# A minibinder on the helical face of a Pediococcus prebacteriocin

The surface this binder covers lies in the C-terminal half of the target, a Pediococcus protein annotated as prebacteriocin. It consists of two helices, the loop between them and an aromatic tail, and it mixes hydrophobic side chains with charged ones. The binder is a helical miniprotein of 85 residues.

Target sequence: MDKKQQEIFDLIDTAYKDPKIKQNPEISSFLLTYATELENNVEVKLVCIRISRKITYYLLAHHYVAPQALTTLYQGIAANAEKYWGLIYLY

Starting binder: MSDSFESEEEKENAELFLLELLRFIAAFLSEDADFFFDKDDDDGGDDFLDAMIEFLEKFLQNFDLDEETKKMIKRLLELLRRLRR

The predicted pose of the binder on its target:
């Protein structure tokens, strides 16, 4: 895996190992899916898009409450997306 | 989704969520708007767009935002509605 893939994989793996995430089948299931996609060399930007959409849906459905490990993952993916793919200014 | 937030805790969580959501949208819309909202994705891009539009409209209605933040969210809503088309 290249650097970007490894960074994203490590963020997902960290969240997947969290005990509260392990106890949540909905979250652990989609984290495993996207970690597996990275192992199978799916493009890292596409995996970031897919996982961010799943986390977004989860938060919307759960009154914006999630285990801290999921929130940390969400923030880490956003920071990497900004770092590698930049920001636009919405005017 | 209701027109208002159910608690002060929910409002605080929604605010943190908004900050990260805006970062994702800004990062991906600069190069790959089609990827982020692609209808060919496994989880249905149109439903995701609708959920985001509803959230942003609800957020505008329920928070006292400064004018710059309001403008940014309104421009984002305009973009999302155009993509929804």
């Amino acid at each position: 895996m290249d650097k970007k893939q490894q960074e994203i994989f490590d963020l997902i793996d960290t969240a997947y190992k969290d005990p509260k995430i392990k106890q949540n089948p909905e979250i652990s299931s989609f984290l495993l899916t996207y970690a597996t996609e990275l192992e199978n060399n799916v493009e890292v930007k596409l995996v970031c898009i897919r996982i961010s959409r799943k986390i977004t849906y989860y938060l919307l459905a759960h009154h914006y409450v999630a285990p801290q490990a999921l929130t940390t993952l969400y923030q880490g993916i956003a920071a990497n997306a900004e770092k590698y793919w930049g920001l636009i200014y919405l005017y | 989704m209701s027109d208002s937030f159910e608690s002060e805790e929910e409002k605080e969580n929604a605010e943190l969520f908004l900050l990260e959501l805006l970062r994702f949208i800004a990062a991906f819309l600069s190069e790959d708007a089609d990827f982020f909202f692609d209808k060919d994705d496994d989880d249905g891009g149109d439903d995701f767009l609708d959920a985001m539009i509803e959230f942003l409209e609800k957020f505008l209605q329920n928070f006292d935002l400064d004018e710059e933040t309001k403008k940014m969210i309104k421009r984002l809503l305009e973009l999302l509605r155009r993509l929804r088309r």

Every structure and effect described here comes from a model's prediction of the interface, not from measurement. Each trial makes one or more substitutions in the best design so far and is compared with it.

## The Tyr64 patch and the Arg53 flank

Trial 1 combines F17N and D43W. Phe17, in the binder's first helix, lies against the target's Thr56, Leu59, Leu60, Tyr64 and Tyr74, while the binder's loop residue Asp43 forms a salt bridge with target Arg53. According to the structural model, the pair decreases binding, and the variant cannot be placed reliably. Losing a large nonpolar ring or an ion pair could each account for this.

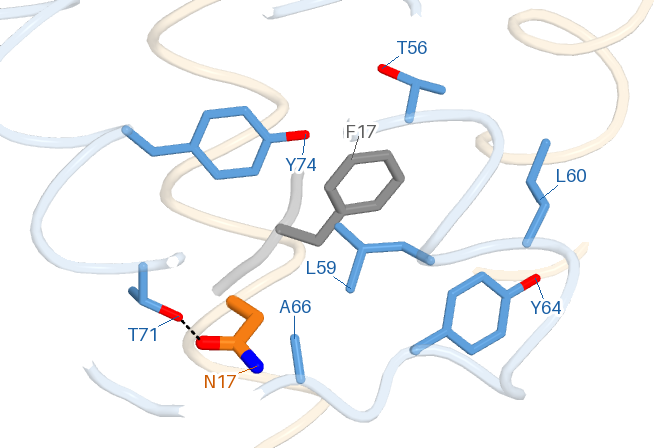
F17N beside target Thr56, Leu59, Leu60, Tyr64 and Tyr74, with the old side chain gray, the new one orange and target residues blue. Only one of the repeated predictions is pictured each time, with dashes for its possible hydrogen bonds; the text counts only contacts that most of the models share.

Trial 2 makes D34A in the binder's second helix, where Asp34 has no lasting contact with the target. The substitution is worth a look, because it improves predicted binding, and it is carried forward. Ala34 makes no steady contact either, so the interface offers no explanation. Alanine favors helices more than aspartate does and may steady this acidic stretch.

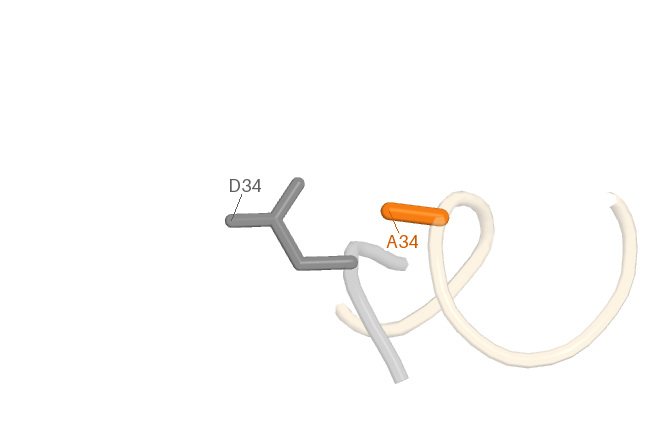
D34A, with no target residue near enough to be drawn.

Trial 3 brings together N13S, L21V and F36L. In the binder, Asn13 rests on target Tyr64, Leu21 grazes Thr56 and Tyr74, and Phe36 covers Ile49, Ser52, Arg53 and Thr56 while its backbone hydrogen-bonds to Arg53. Against the best design so far, the variant likely loses heavily on predicted binding. No dependable complex emerges. All three side chains shrink, which may loosen the fit in several places at once.

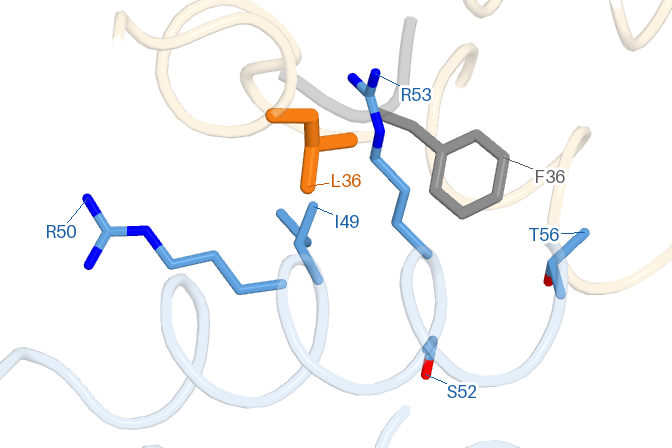
F36L, laid onto the earlier design's pose, near target Ile49, Ser52, Arg53 and Thr56.

## The first helix and the hydrophobic face

Trial 4 pairs F28Q with E31L. The binder's Phe28 sits among target Cys48, Ile49, Ile77, Ala81 and Trp85; its Glu31 has no steady partner in this design. Per the model, binding moves sharply downward, and the binder's position becomes uncertain. A polar amide is probably a poor replacement for a ring in such nonpolar surroundings.

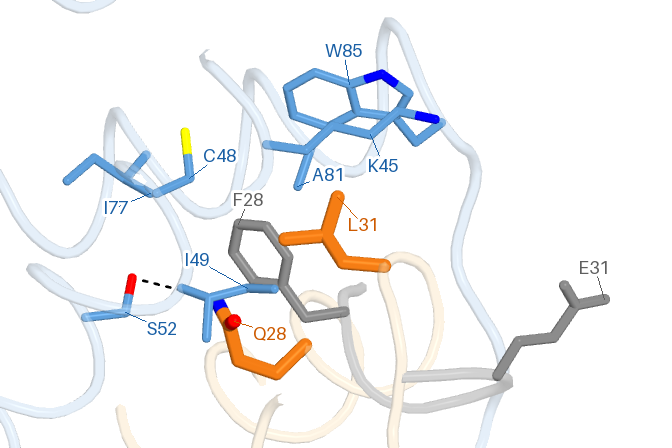
F28Q and E31L, with target Lys45, Cys48, Ile49, Ile77, Ala81 and Trp85.

Trial 5 makes F28Q alone, removing the same ring from the same pocket. It seems to diminish predicted affinity, again without a trustworthy pose. Glutamine is thus costly by itself. The steeper fall in trial 4 suggests that E31L adds a penalty, though the contacts do not show why.

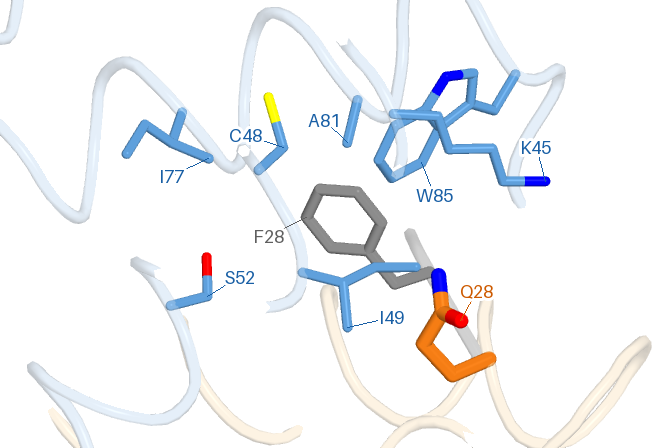
F28Q among target Cys48, Ile49, Ile77, Ala81 and Trp85.

Trial 6 combines F17M and K58E. The binder's Phe17 here touches target Thr56, Leu59, Leu60 and Tyr64, and Lys58, in its third helix, only brushes Tyr64. This binder is predicted to underperform the best design so far. Met17 keeps the ring's partners and adds Tyr74, while Glu58 has no steady contact, and the binder's Glu10 loses its hydrogen bond to target His63. Both replacements tried at position 17 accompany losses, hinting that a rigid ring suits the patch, but neither is tested alone.

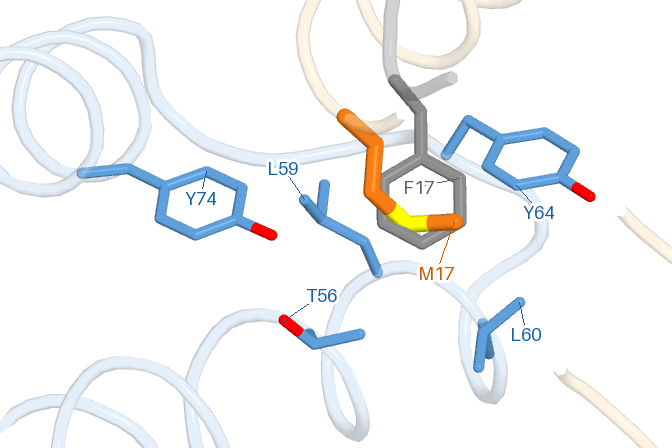
F17M beside target Thr56, Leu59, Leu60, Tyr64 and Tyr74.

Trial 7 makes L21M, at a first-helix position only lightly in touch with target Thr56 and Tyr74. According to the structural model, it decreases binding and leaves the docking unresolved. Such faint contacts hardly explain the loss; leucine's branched shape may help the binder's own packing.

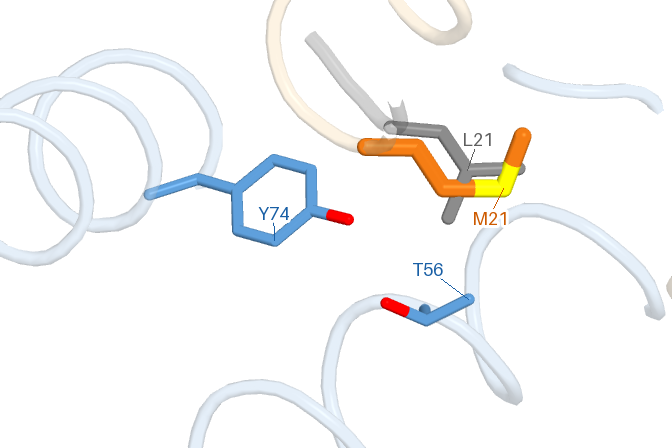
L21M near target Thr56 and Tyr74.

Trial 8 joins F24K and F28Y. The binder's Phe24 leans on target Ser52, and Phe28 occupies the pocket lined by Ile49, Ile77 and Trp85. The pair is worth a look, because it greatly impairs predicted binding. The model finds no convincing arrangement. A charge and a hydroxyl enter a largely nonpolar area together, and either could be expensive to bury.

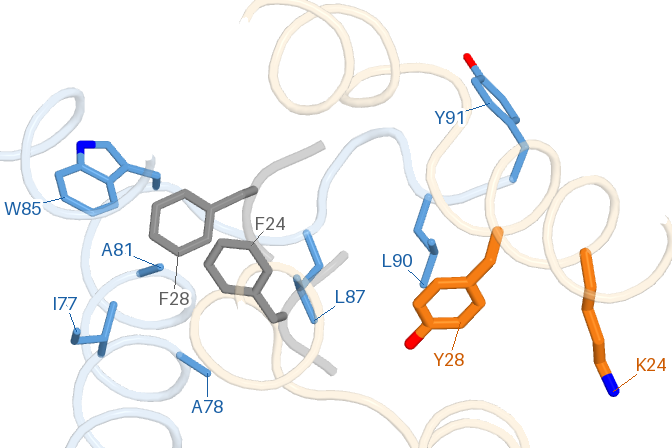
F28Y and F24K, laid onto the earlier design's pose, with target Ile77, Ala78, Ala81, Trp85, Leu87, Leu90 and Tyr91.

## From Ser52 to the target's tail

Trial 9 makes F24M, F36Y and D38E. The binder's Phe24 touches target Ser52, Phe36 spans Ile49, Ser52, Arg53 and Thr56, and the backbones of Phe36 and loop residue Asp38 hydrogen-bond to Arg53. Against the best design so far, the variant likely ties on predicted binding, and it is not kept. Met24 reaches Ser52, Tyr74, Ile77 and Ala78, Tyr36 hydrogen-bonds to Thr56, and both backbone bonds survive. These conservative changes may each be tolerated, or their effects may cancel.

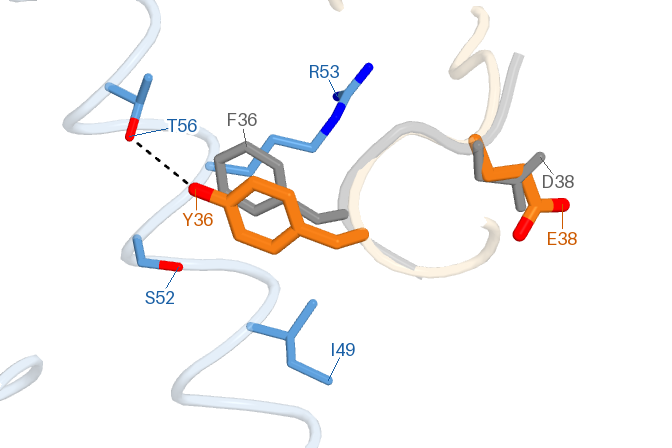
F36Y and D38E near target Ile49, Ser52, Arg53 and Thr56.

Trial 10 pairs F24V with A27I, about one turn apart on the binder's first helix. Phe24 touches target Ser52, and the small Ala27 meets only Ala81. Per the model, binding moves strongly upward, and both substitutions are carried forward. Val24 contacts Tyr74, while Ile27 spreads across Ala78, Ala81, Glu82 and Leu87. The binder's Asp43 also regains its salt bridge to Arg53. Moving nonpolar bulk along the helix plausibly fits the surface better, since the target's alanines leave room for a larger partner, but the credit belongs to the pair.

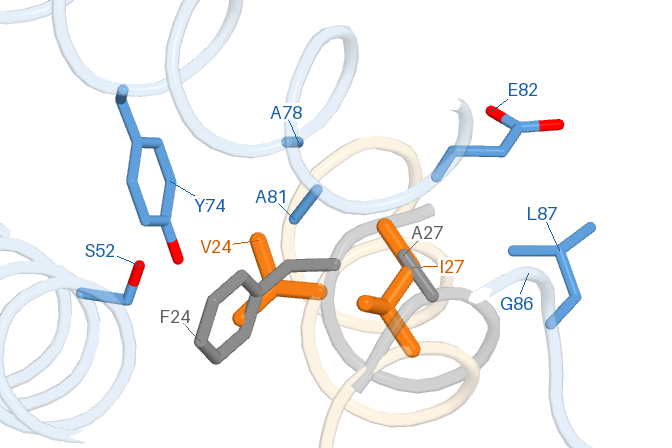
A27I and F24V with target Ser52, Tyr74, Ala78, Ala81, Glu82 and Leu87.

Trial 11 makes L21M and D66S. The binder's Leu21 still skims target Thr56 and Tyr74, and its loop residue Asp66 has no steady contact. The combination seems to diminish predicted affinity. Met21 settles against Thr56 and Ser66 stays clear, but the binder's Phe28 loses target Trp85. Given trial 7, methionine is the likelier cause, perhaps through a small shift of the helix.

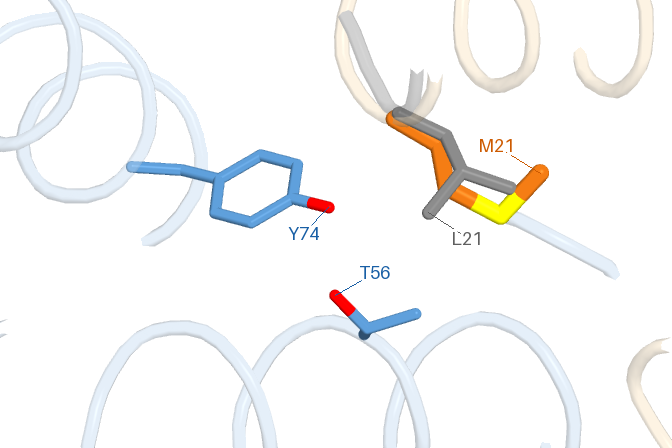
L21M beside target Thr56 and Tyr74.

Trial 12 combines A26K, F37Y and E68P. The binder's Ala26 shares a backbone hydrogen bond with target Ile88, Phe37 grazes Arg53, and Glu68, in the fourth helix, grazes Tyr91. This binder is predicted to outbind the best design so far, and all three substitutions stay. Lys26 keeps the backbone bond and adds contact with Leu90, probably through its long aliphatic stem. Tyr37 and Pro68 have no steady partners, while the binder's Phe35 shifts toward target Ser52 and Arg53. The gain could come from the lysine or from this rearrangement.

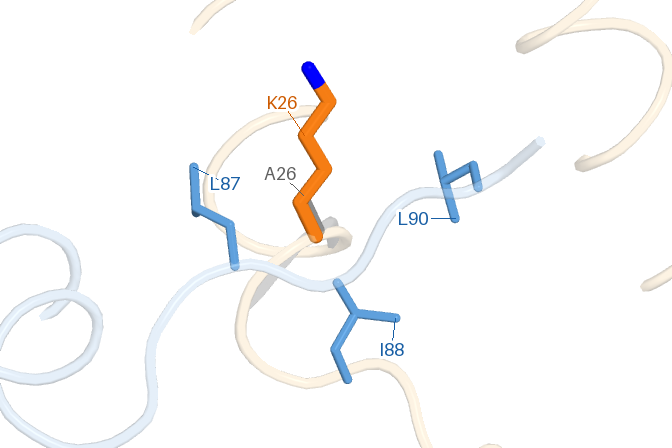
A26K beside target Leu87, Ile88 and Leu90.

## The central face and its polar rim

Trial 13 makes D42K and M52E. The binder's Asp42 lies in a loop with no steady target contact, and Met52, in its third helix, rests on target Leu60. According to the structural model, the pair greatly decreases binding, and no reliable pose remains. A carboxylate against leucine is the more obvious mismatch, although reversing a charge in the acidic loop near target Arg53 may contribute.

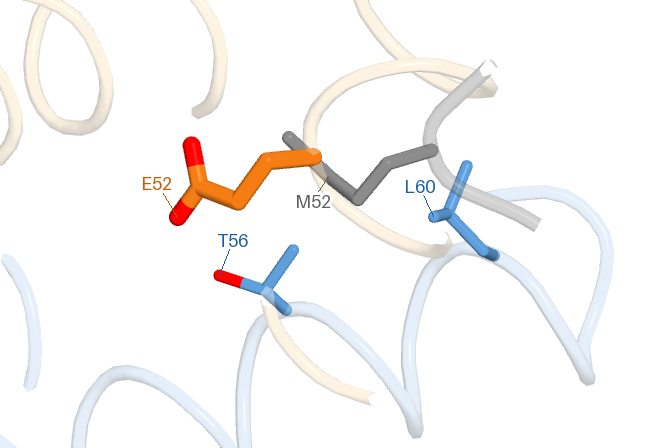
M52E near target Thr56 and Leu60.

Trial 14 returns to F28Q in the updated binder, where Phe28 contacts target Cys48, Ile49, Ala81 and Trp85. The repeat is worth a look, because it again impairs predicted binding. This time the consequences are visible: Gln28 merely brushes Ile49, the binder's Ile25 and Met72 lose target Leu90, and the backbone bond from Lys26 to Ile88 disappears. The ring appears to help hold the target's tail against the binder.

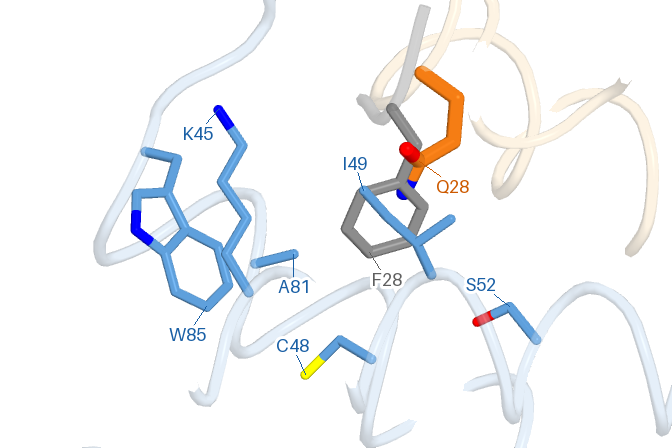
F28Q with target Cys48, Ile49, Ala81 and Trp85.

Trial 15 brings together F5V, R23Y and D38M. The binder's Phe5 touches target Tyr64, Arg23 lies over Ala78 and Ala79 and pairs with Glu82, and Asp38 forms salt bridges with Arg50 and Arg53. Against the best design so far, the variant likely loses badly on predicted binding. Its placement is uncertain. Ion pairs are removed on both flanks along with an aromatic contact, and their separate costs cannot be told apart.

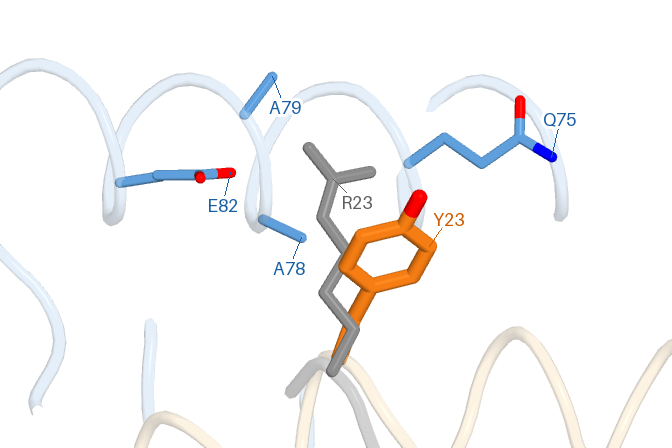
R23Y near target Gln75, Ala78, Ala79 and Glu82.

Trial 16 pairs I27T with A51N. The binder's Ile27 covers target Ala78, Ala81, Glu82 and Leu87, and Ala51, in its third helix, lightly meets Tyr57 and Leu60. Per the model, binding moves downward. Thr27 retains only Ala81, as alanine once did, while Asn51 keeps the same faint contacts. Read alongside trial 10, this suggests that position 27 needs nonpolar bulk, though asparagine could also weaken the third helix.

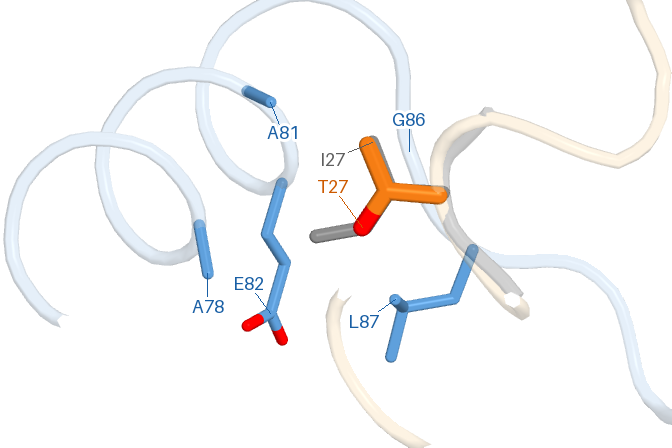
I27T beside target Ala78, Ala81, Glu82 and Leu87.

Trial 17 makes D47E and F48L in the binder's third helix. Asp47 skims target Tyr57, and Phe48 lies against Arg53, Thr56 and Tyr57. The pair seems to diminish predicted affinity. Both new residues keep the old partners, but contacts with target His63, Trp85 and Leu90 fade elsewhere. The local contacts do not explain the loss, although a flat ring may suit arginine and tyrosine neighbors better than leucine does.

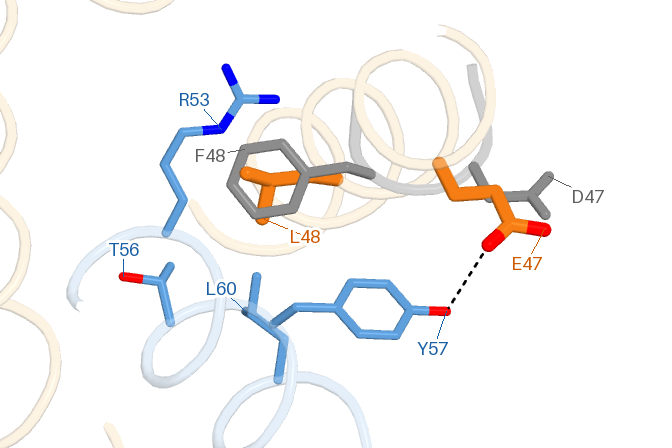
F48L and D47E with target Arg53, Thr56, Tyr57 and Leu60.

Trial 18 combines F28N and D38E. The binder's Phe28 fills the pocket of target Cys48, Ile49, Ala81 and Trp85, and Asp38 bridges Arg50 and Arg53. This binder is predicted to underperform the best design so far. Asn28 only grazes Ile49 and Ser52, Glu38 pairs with Arg50 alone, and the binder's Lys26 lets go of the target's tail. Because D38E was part of a tie in trial 9, and every polar replacement of Phe28 accompanies a loss, the asparagine is the stronger suspect.

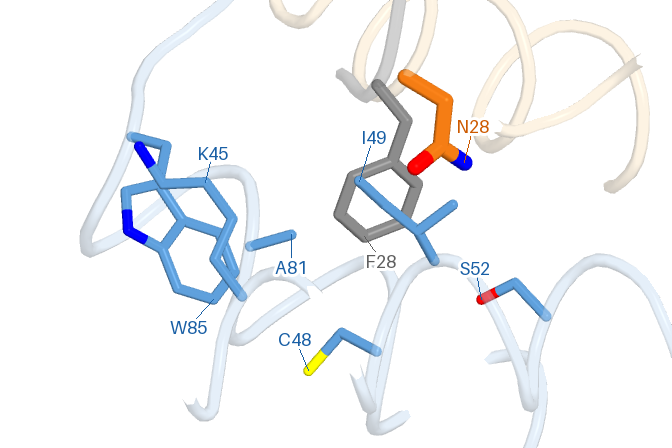
F28N among target Cys48, Ile49, Ser52, Ala81 and Trp85.

Trial 19 pairs E20L with F35S. The binder's Glu20 lies on target Tyr74 and Gln75, and Phe35 touches Ser52, Arg53 and Thr56, with a backbone hydrogen bond to Arg53. According to the structural model, the pair increases binding, and both substitutions are kept. Leu20 extends to Thr71 while retaining Tyr74 and Gln75, and its backbone hydrogen-bonds to Gln75. Ser35 has no steady contact. The binder's Lys26 trades the tail for a salt bridge with Glu82, and Ile27 reaches Ile49. Leucine probably suits the tyrosine ring better than a carboxylate does, and removing Phe35 may let the binder reseat.

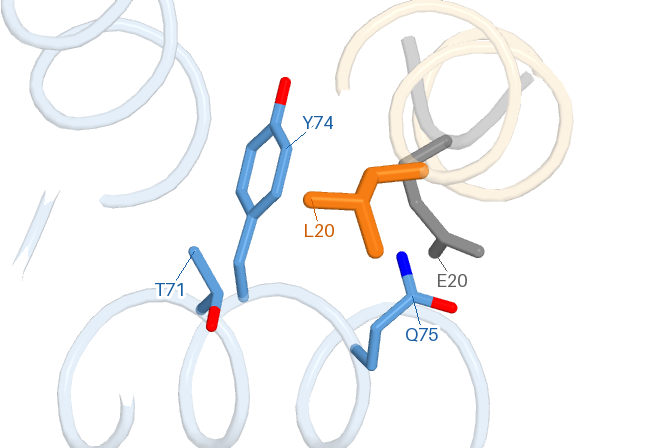
E20L beside target Thr71, Tyr74 and Gln75.

## The interface as a whole

The best design overall comes from trial 19 and carries E20L, F24V, A26K, A27I, D34A, F35S, F37Y and E68P. Its modelled interface is confident, and its predicted binding is far better than that of the starting design.

Final binder: MSDSFESEEEKENAELFLLLLLRVIKIFLSEDAASFYDKDDDDGGDDFLDAMIEFLEKFLQNFDLDEPTKKMIKRLLELLRRLRR

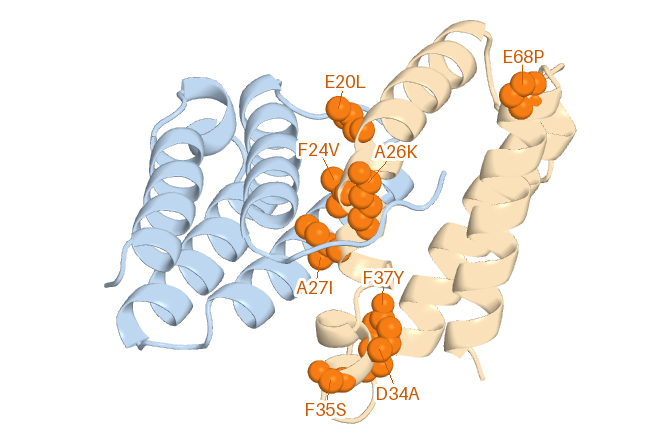
The whole final complex, with the target pale blue, the binder pale orange and side chains that differ from the start as orange spheres.

The predictions favor a continuous nonpolar stripe along the binder's first helix: an aromatic ring at position 17 for target Leu59, Leu60 and Tyr64, aliphatic residues at 20 and 24 for Tyr74, and a bulky aliphatic residue at 27. In the final complex, the binder's Ile27 occupies the pocket of target Ile49, Ile77, Ala81 and Trp85, and Phe28 has moved over to Ser52 and Arg53. From the binder's third helix, Phe48 covers target Arg53, Thr56 and Tyr57, and Phe55 covers Leu60 and Tyr64.

Around that core, the models favor complementary charges, with binder Arg23 and Lys26 facing target Glu82, and binder Asp32 and Asp40 facing Lys45 and Arg53. The clearest things to avoid are a polar amide in place of the binder's Phe28 and methionine in place of its Leu21, each predicted to cost binding on its own. Less certainly, because the substitutions come in groups, the predictions disfavor polar or charged residues at binder positions 17, 24, 27 and 52, shrinking Phe48, and stripping the rim of its salt bridges.